Q: The target is a ubiquitin-like protease family profile domain-containing protein from Hyphomicrobiales, or one domain of it: MADARRTDFVFLPLNNAALGEQGTHWSLLFVDLRGSQPLAYHYDSSGGQNSALAQELAAKLGARLRPVLMAQQDNDYDCGVFVLDATRALTARLAEAEPPTGRPLHLDTLVADRQALLDRLSPHIGSGP

The starting design is an antibody Fv: VH: QVQLQESGPGLVKPSETLSLTCTVSGFSVSNSLLHWVRQAPGKGLEWLGVIQGSGITAYNTPFTSRLTISVDTSKNQFSLKLSSVTAADTAVYYCARTGPQKPEHWGQGTLVTVSS VL: EIVLTQSPDFQSVTPKEKVTITCRASQSVGSELHWYQQKPDQSPKLLIKHASKLASGIPSRFSGSGSGTDFTLTINSLEAEDAATYYCQQNYDQVYTFGQGTKLEIK

Here is the predicted structure of the unmutated complex.
């Protein structure tokens, strides 16, 4: 209820899809709405590949774009895993404590783990204590 | 095989700029998190800063006014410049790469002495 | 700045004993606490990541525990090759900091 009345943080996955509707890279825009001007932190596991897209969306939101540190992927196919694991990490940190406005939550040691993500998405099928 | 190698002058005069380069092989600096860490003789480890291959940096607070870390993707190198050095900046300087799914790699370190 | 305080600063230990090193953070770092080993004249080596996850190639006699502000590195059945200085390190905020180090020597 409190979040419904005051949305302080927004998570926006970004895809670089163009004409032809196939994107090759996902990144995350984390928007902090608490200040007088929103701040949009861009988490890109592939060297800022989506930076132009992030700037365009930040401008539409009236937000200042802040690219931030995060772990970099070693392959061409794990960007979605990085987005999901980044979202989980940021959500966990927000549940622990809200950050000061304007201080980005860097994810430079994020562990992007495809198998752990798959295990979390599987309901308690076959698992025991 | 992944390797990092620090290089630069081993002796720097007070008030001048300390400049080091880390040359890497076995991975690309363009999609990496790259660190500088130093260790004064007989002392503990001190983190200086990190650069993402895209150019995003973070510096340890005491160094924000003196430290610049940069990356040169065409040479697969990243560098450190520390201005206005004093004897307190005498240390072994390490470069390191951290990655999300691979072992962390460190250079061998290079001693830089600040002395007249 | 998040300050990490290790205990003890120095410990002289007998092989096969259990060794415990603690690290206290000045504020919560969640599980973003890592442990490094540094032998004389060598680069640091990561032992434990995210408080409790053993790094690749590290013997199972090493373990880590804790969350928030209080963390422990444990060496079960110390071996001679474990003589080294141990550092805790955090990157929860945006700036890495290291503890002051704990030197282990063999009796």
């Amino acid at each position: 209820m409190a979040d419904a009345r005051r949305t302080d943080f927004v998570f926006l996955p970004l895809n670089n899809a163009a004409l032809g509707e196939q994107g090759t890279h996902w990144s995350l825009l984390f928007v902090d709405l608490r200040g007088s001007q929103p701040l949009a932190y861009h988490y890109d596991s592939s060297g800022g590949q989506n930076s132009a897209l992030a700037q365009e969306l930040a401008a539409k939101l009236g937000a200042r774009l802040r690219p931030v540190l995060m772990a970099q992927q070693d392959n061409d196919y794990d960007c979605g895993v990085f987005v999901l694991d980044a979202t989980r990490a940021l959500t966990a940190r927000l549940a622990e404590a809200e950050p000061p406005t304007g201080r980005p939550l860097h994810l430079d040691t994020l562990v992007a783990d495809r198998q752990a993500l798959l295990d979390r998405l599987s309901p308690h099928i076959g698992s025991g204590p | 095989q992944v390797q990092l190698q620090e290089s630069g002058p081993g002796l720097v005069k007070p008030s001048e700029t300390l400049s080091l380069t880390c040359t890497v092989s076995g991975f690309s600096v363009s999609n990496s998190l790259l660190h500088w860490v130093r260790q004064a003789p007989g002392k503990g480890l001190e983190w200086l800063g990190v650069i993402q291959g895209s150019g995003i940096t973070a510096y340890n607070t005491p160094f924000t006014s003196r430290l610049t870390i940069s990356v040169d993707t065409s040479k697969n190198q990243f560098s450190l410049k520390l201005s206005s050095v004093t004897a307190a900046d005498t240390a072994v300087y390490y470069c390191a790469r951290t990655g999300p799914q691979k072992p962390e790699h460190w250079g061998q370190g290079t001693l830089v002495t600040v002395s007249s | 700045e998040i300050v990490l305080t290790q205990s003890p600063d120095f410990q002289s230990v007998t092989p096969k004993e259990k060794v415990t090193i603690t690290c206290r953070a000045s504020q919560s770092v969640g599980s973003e606490l890592h442990w490094y080993q540094q032998k004389p004249d060598q680069s640091p080596k990561l032992l434990i990541k995210h408080a409790s996850k053993l790094a690749s190639g590290i013997p199972s006699r090493f373990s880590g525990s804790g969350s928030g502000t209080d963390f422990t590195l444990t060496i079960n059945s110390l071996e001679a090759e474990d003589a080294a200085t141990y550092y805790c390190q955090q990157n929860y905020d945006q700036v890495y900091t290291f503890g002051q180090g704990t030197k282990l020597e063999i009796k």

How does it sit on the target?

A: The predictions give it no reliable placement. All structures and binding effects here are computed, not measured. Numbering runs sequentially along each chain; binder residues are marked VH or VL, and unmarked residues are the target's.

Q: What does VL D93→F, in CDR-L3, do?

A: It ranks better and becomes the parent sequence. The Fv now has a defined pose, with VL F93 resting against target P100, R103 and L105 and its backbone hydrogen-bonding to H106. A ring against this largely nonpolar patch may help settle the loop in this sequence.

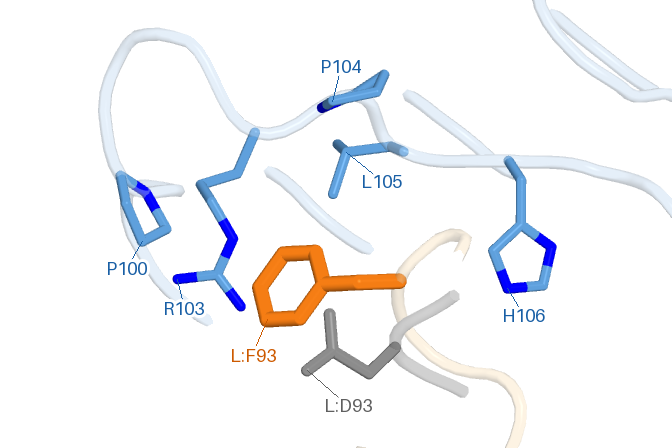
VL D93→F beside target P100, R103 and L105, with the old side chain gray, the new one orange and target residues blue. These views use one predicted model apiece and draw its polar contacts as dashes; the discussion ignores those that don't recur across predictions.

Q: What about VH G99→R in CDR-H3, with VL Y92→F and VL F93→L?

A: This variant ranks worse. In the parent sequence, VH G99 grazes D108, VL Y92 makes backbone hydrogen bonds to R93 and H106, and VL F93 covers its patch. The variant cannot be placed reliably, so the cause is unclear.

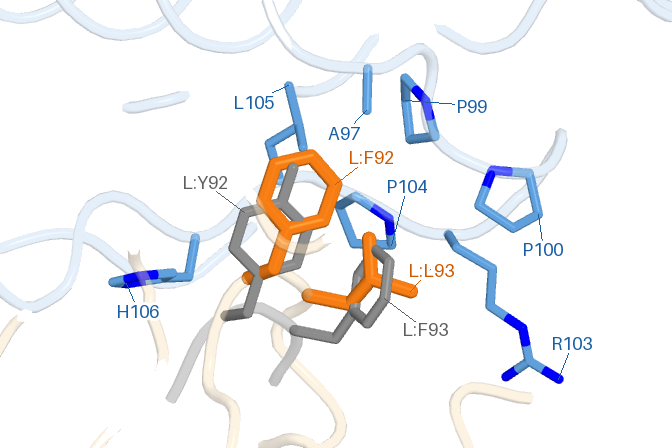
VL F93→L and VL Y92→F near target P100, R103 and H106.

Q: And VH N31→R in CDR-H1, with VL Y92→W and VL F93→D?

A: Predicted affinity is about the same, so the parent sequence stays. VH R31 replaces faint contacts with a salt bridge to D76 and a hydrogen bond to the D74 backbone. VL W92 keeps the tyrosine's contacts, while VL D93 trades ring packing for a salt bridge to R103. Gains and losses may cancel.

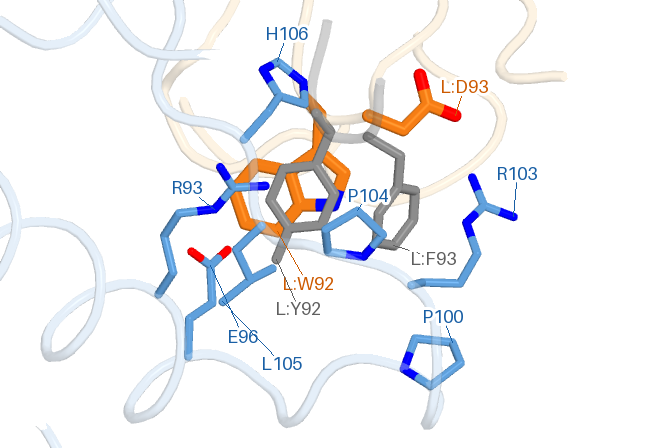
VL Y92→W and VL F93→D near target R93, R103 and H106.

Q: How do VH L33→N, VH A58→Y and VH G99→R fare, one in each VH CDR?

A: They rank about level and are not kept. VH N33 leaves D108 for L69 and the M70 backbone, VH Y58 reaches the P67 backbone, and VH R99 pairs with D74. Contacts from VH Q52, VH I56 and VH Q101 are lost, perhaps offsetting these additions.

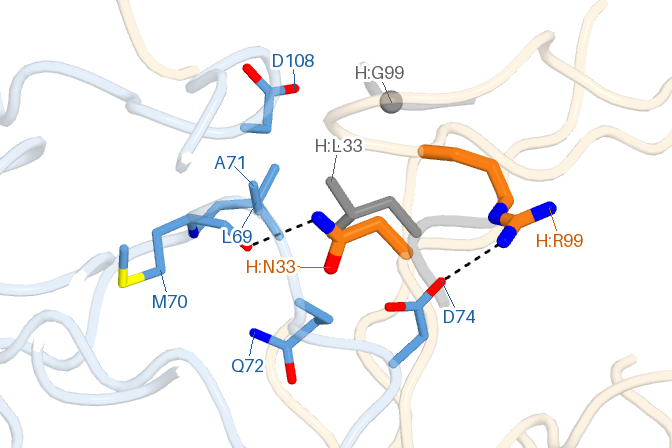
VH L33→N and VH G99→R near target M70, D74 and D108.

Q: What of VH S32→H and VH L33→H in CDR-H1, with VL H50→Q in CDR-L2?

A: Predicted binding hardly changes, and the parent sequence stands. VH H33 adds contacts with L69 and M70 while still touching D108. However, VH H32 finds no consistent partner, and VL Q50 loses the histidine's hydrogen bond to the T109 backbone.

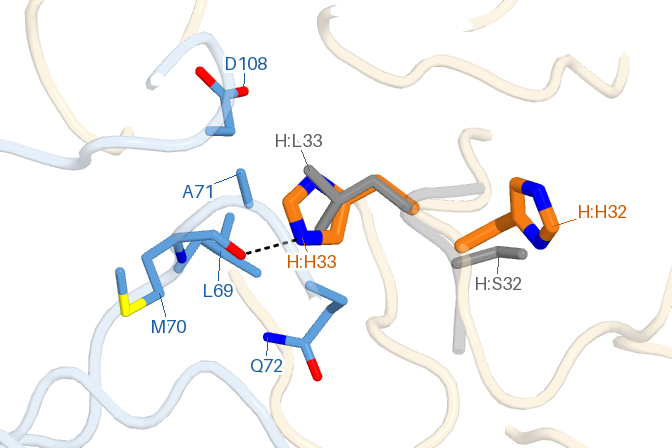
VH L33→H and VH S32→H near target L69, M70 and D108.

Q: And VH S30→R in CDR-H1, with VL Q94→E in CDR-L3?

A: The ranking is essentially unchanged, so neither carries forward. VL E94 gains a salt bridge to R66 but gives up the glutamine's packing against L69 and P104. VH R30 only brushes Q72.

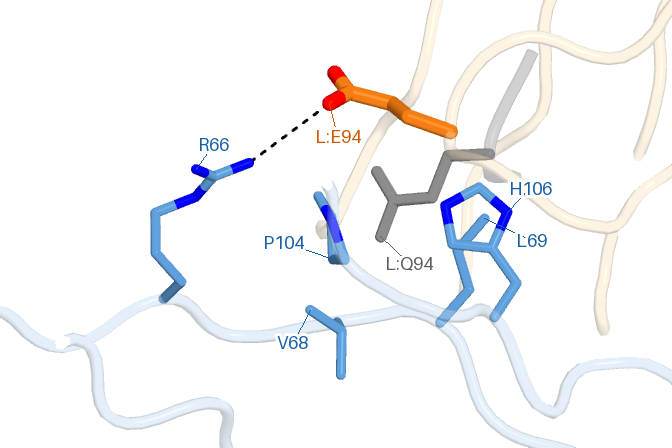
VL Q94→E near target R66, L69 and H106.

Q: What happens with VH I56→Y in CDR-H2 and VH Q101→Y in CDR-H3?

A: The pair is predicted to destabilize the complex. Beforehand, VH I56 lies along P67, V68 and L69, while VH Q101 meets F82 and the A112 backbone. Afterwards, no dependable pose emerges. The rings may be too bulky, though either could be responsible.

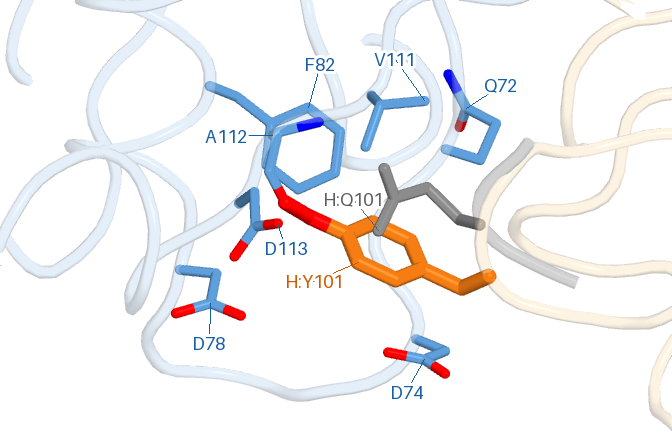
VH Q101→Y near target D74, F82 and A112.

Q: How about VL N91→V, VL F93→D and VL Y96→K, all in CDR-L3?

A: Predicted affinity is higher, and this becomes the parent sequence. VL K96 replaces the tyrosine's hydrogen bond to D108 with a salt bridge. VL V91 rests on T109 without the asparagine's hydrogen bonds, and VL D93 loses the ring's packing. Elsewhere, VH Q101 gains hydrogen bonds to D78 and the D74 backbone. The charge pair plausibly helps, but this variant does not isolate it.

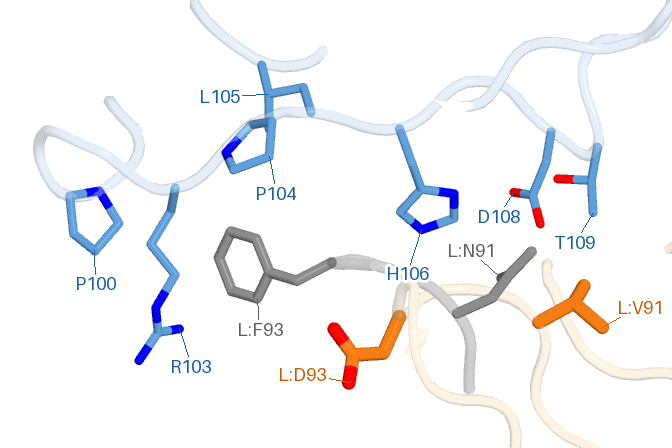
VL F93→D and VL N91→V near target H106, D108 and T109.

Q: What do VH E104→D, in CDR-H3, and VL V91→Q do?

A: They rank about the same and are left out. Neither acid at VH 104 steadily touches the target, and glutamine at VL 91 leans on T109 as valine does.

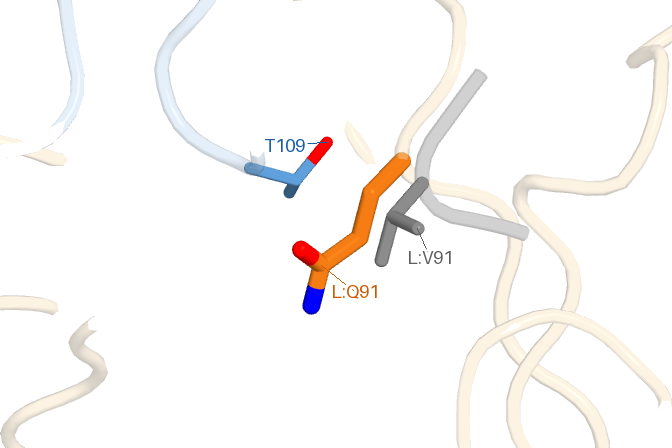
VL V91→Q beside target T109.

Q: And VH P100→S, in CDR-H3, with VL K96→N?

A: These substitutions are predicted to impair binding. VH S100 keeps the proline's contact with F82 and exchanges A71 packing for a hydrogen bond to the Q72 backbone. Short, neutral VL N96 loses the salt bridge to D108, a likely cost, although the serine may contribute.

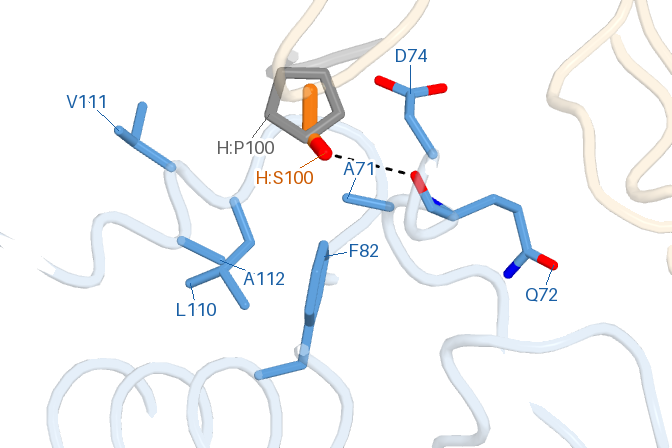
VH P100→S near target A71, Q72 and F82.

Q: What about VH Q101→V alone?

A: Predicted affinity is lower. Glutamine hydrogen-bonds to D78 and the D74 backbone while lying against F82; valine merely skims D74. This site appears to need both reach and a polar tip.

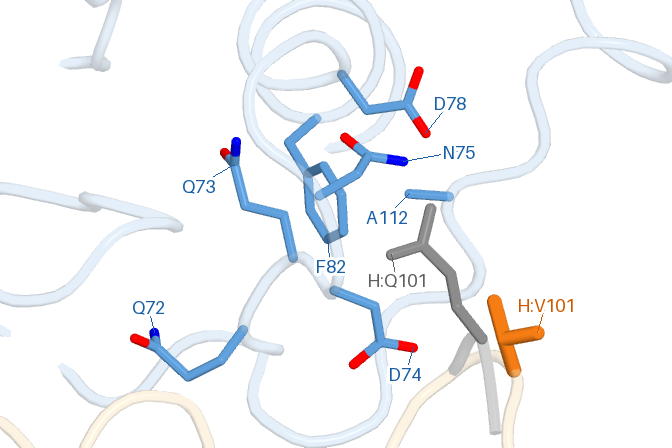
VH Q101→V near target D74, D78 and F82.

Q: How do VH S30→R and VH N31→R fare together?

A: They are predicted to improve binding, and both join the parent sequence. Where asparagine only grazes Q72 and Q73, VH R31 contacts S46, hydrogen-bonds to the N75 backbone and forms a salt bridge with D76. VH R30 stays peripheral, like the serine. Positive charge probably suits this acidic loop, but each substitution also appears in an earlier neutral variant, so context seems to matter.

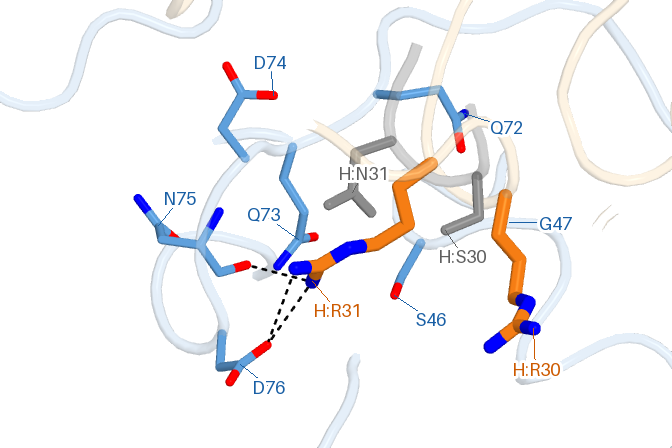
VH N31→R and VH S30→R near target S46, N75 and D76.

Q: What does VL K96→S do?

A: It ranks far worse. The salt bridge to D108 disappears, and serine makes no lasting contact in its place. As the only substitution, it points to that charge pair as a major anchor.

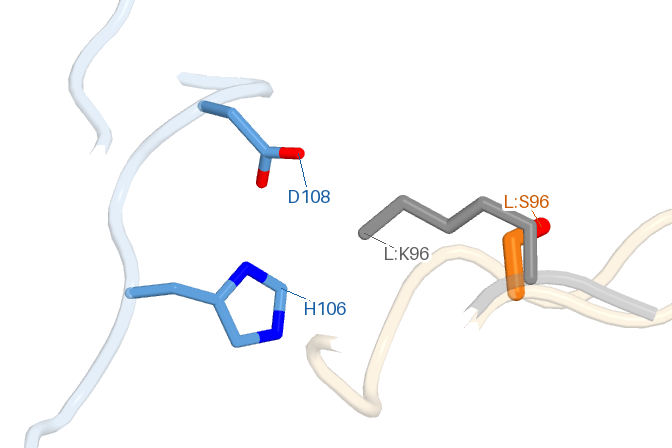
VL K96→S near target H106 and D108.

Q: And VH L33→I with VH I56→R?

A: Predicted affinity is far lower. VH I33 still meets D108, and VH R56 still lies along P67 to L69, even adding a hydrogen bond to the V68 backbone. Hydrogen bonds from VL E32 to T109 and VL Y92 to H106 vanish, but the contacts do not readily explain so large a drop.

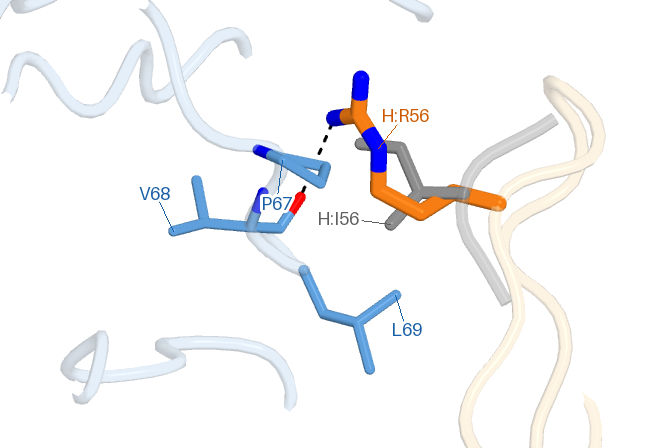
VH I56→R beside target P67, V68 and L69.

Q: Which design ranks best overall?

A: The one carrying VH S30→R, VH N31→R, VL N91→V and VL Y96→K: VH: QVQLQESGPGLVKPSETLSLTCTVSGFSVRRSLLHWVRQAPGKGLEWLGVIQGSGITAYNTPFTSRLTISVDTSKNQFSLKLSSVTAADTAVYYCARTGPQKPEHWGQGTLVTVSS VL: EIVLTQSPDFQSVTPKEKVTITCRASQSVGSELHWYQQKPDQSPKLLIKHASKLASGIPSRFSGSGSGTDFTLTINSLEAEDAATYYCQQVYDQVKTFGQGTKLEIK

It ranks far better than the start, with moderate confidence in its predicted interface.

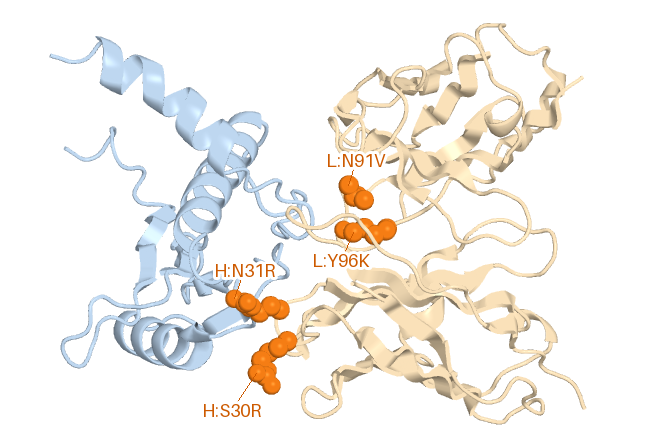
The whole final complex, target pale blue and binder pale orange, with side chains that differ from the start as orange spheres.

Q: What does this target want from a binder?

A: The predictions favor long, positive or polar side chains facing its acidic loops. The clearest cases are lysine at VL 96 for D108 and glutamine at VH 101 for D74 and D78. Arginines at VH 30 and VH 31 are favored as a pair, the latter reaching D76.

Around these, the best design keeps nonpolar packing from VH I56 on P67 to L69 and VH P100 on A71 and F82, plus CDR-L3 backbone hydrogen bonds to H106. VL 91 accepts valine or glutamine, and a ring at VL 93 helps the starting design but is not essential.

The predictions disfavor short, neutral residues at VL 96 or VH 101, as well as both combinations that enlarge VH I56. Adding hydrogen bonds or salt bridges at the expense of existing contacts often brings no predicted gain.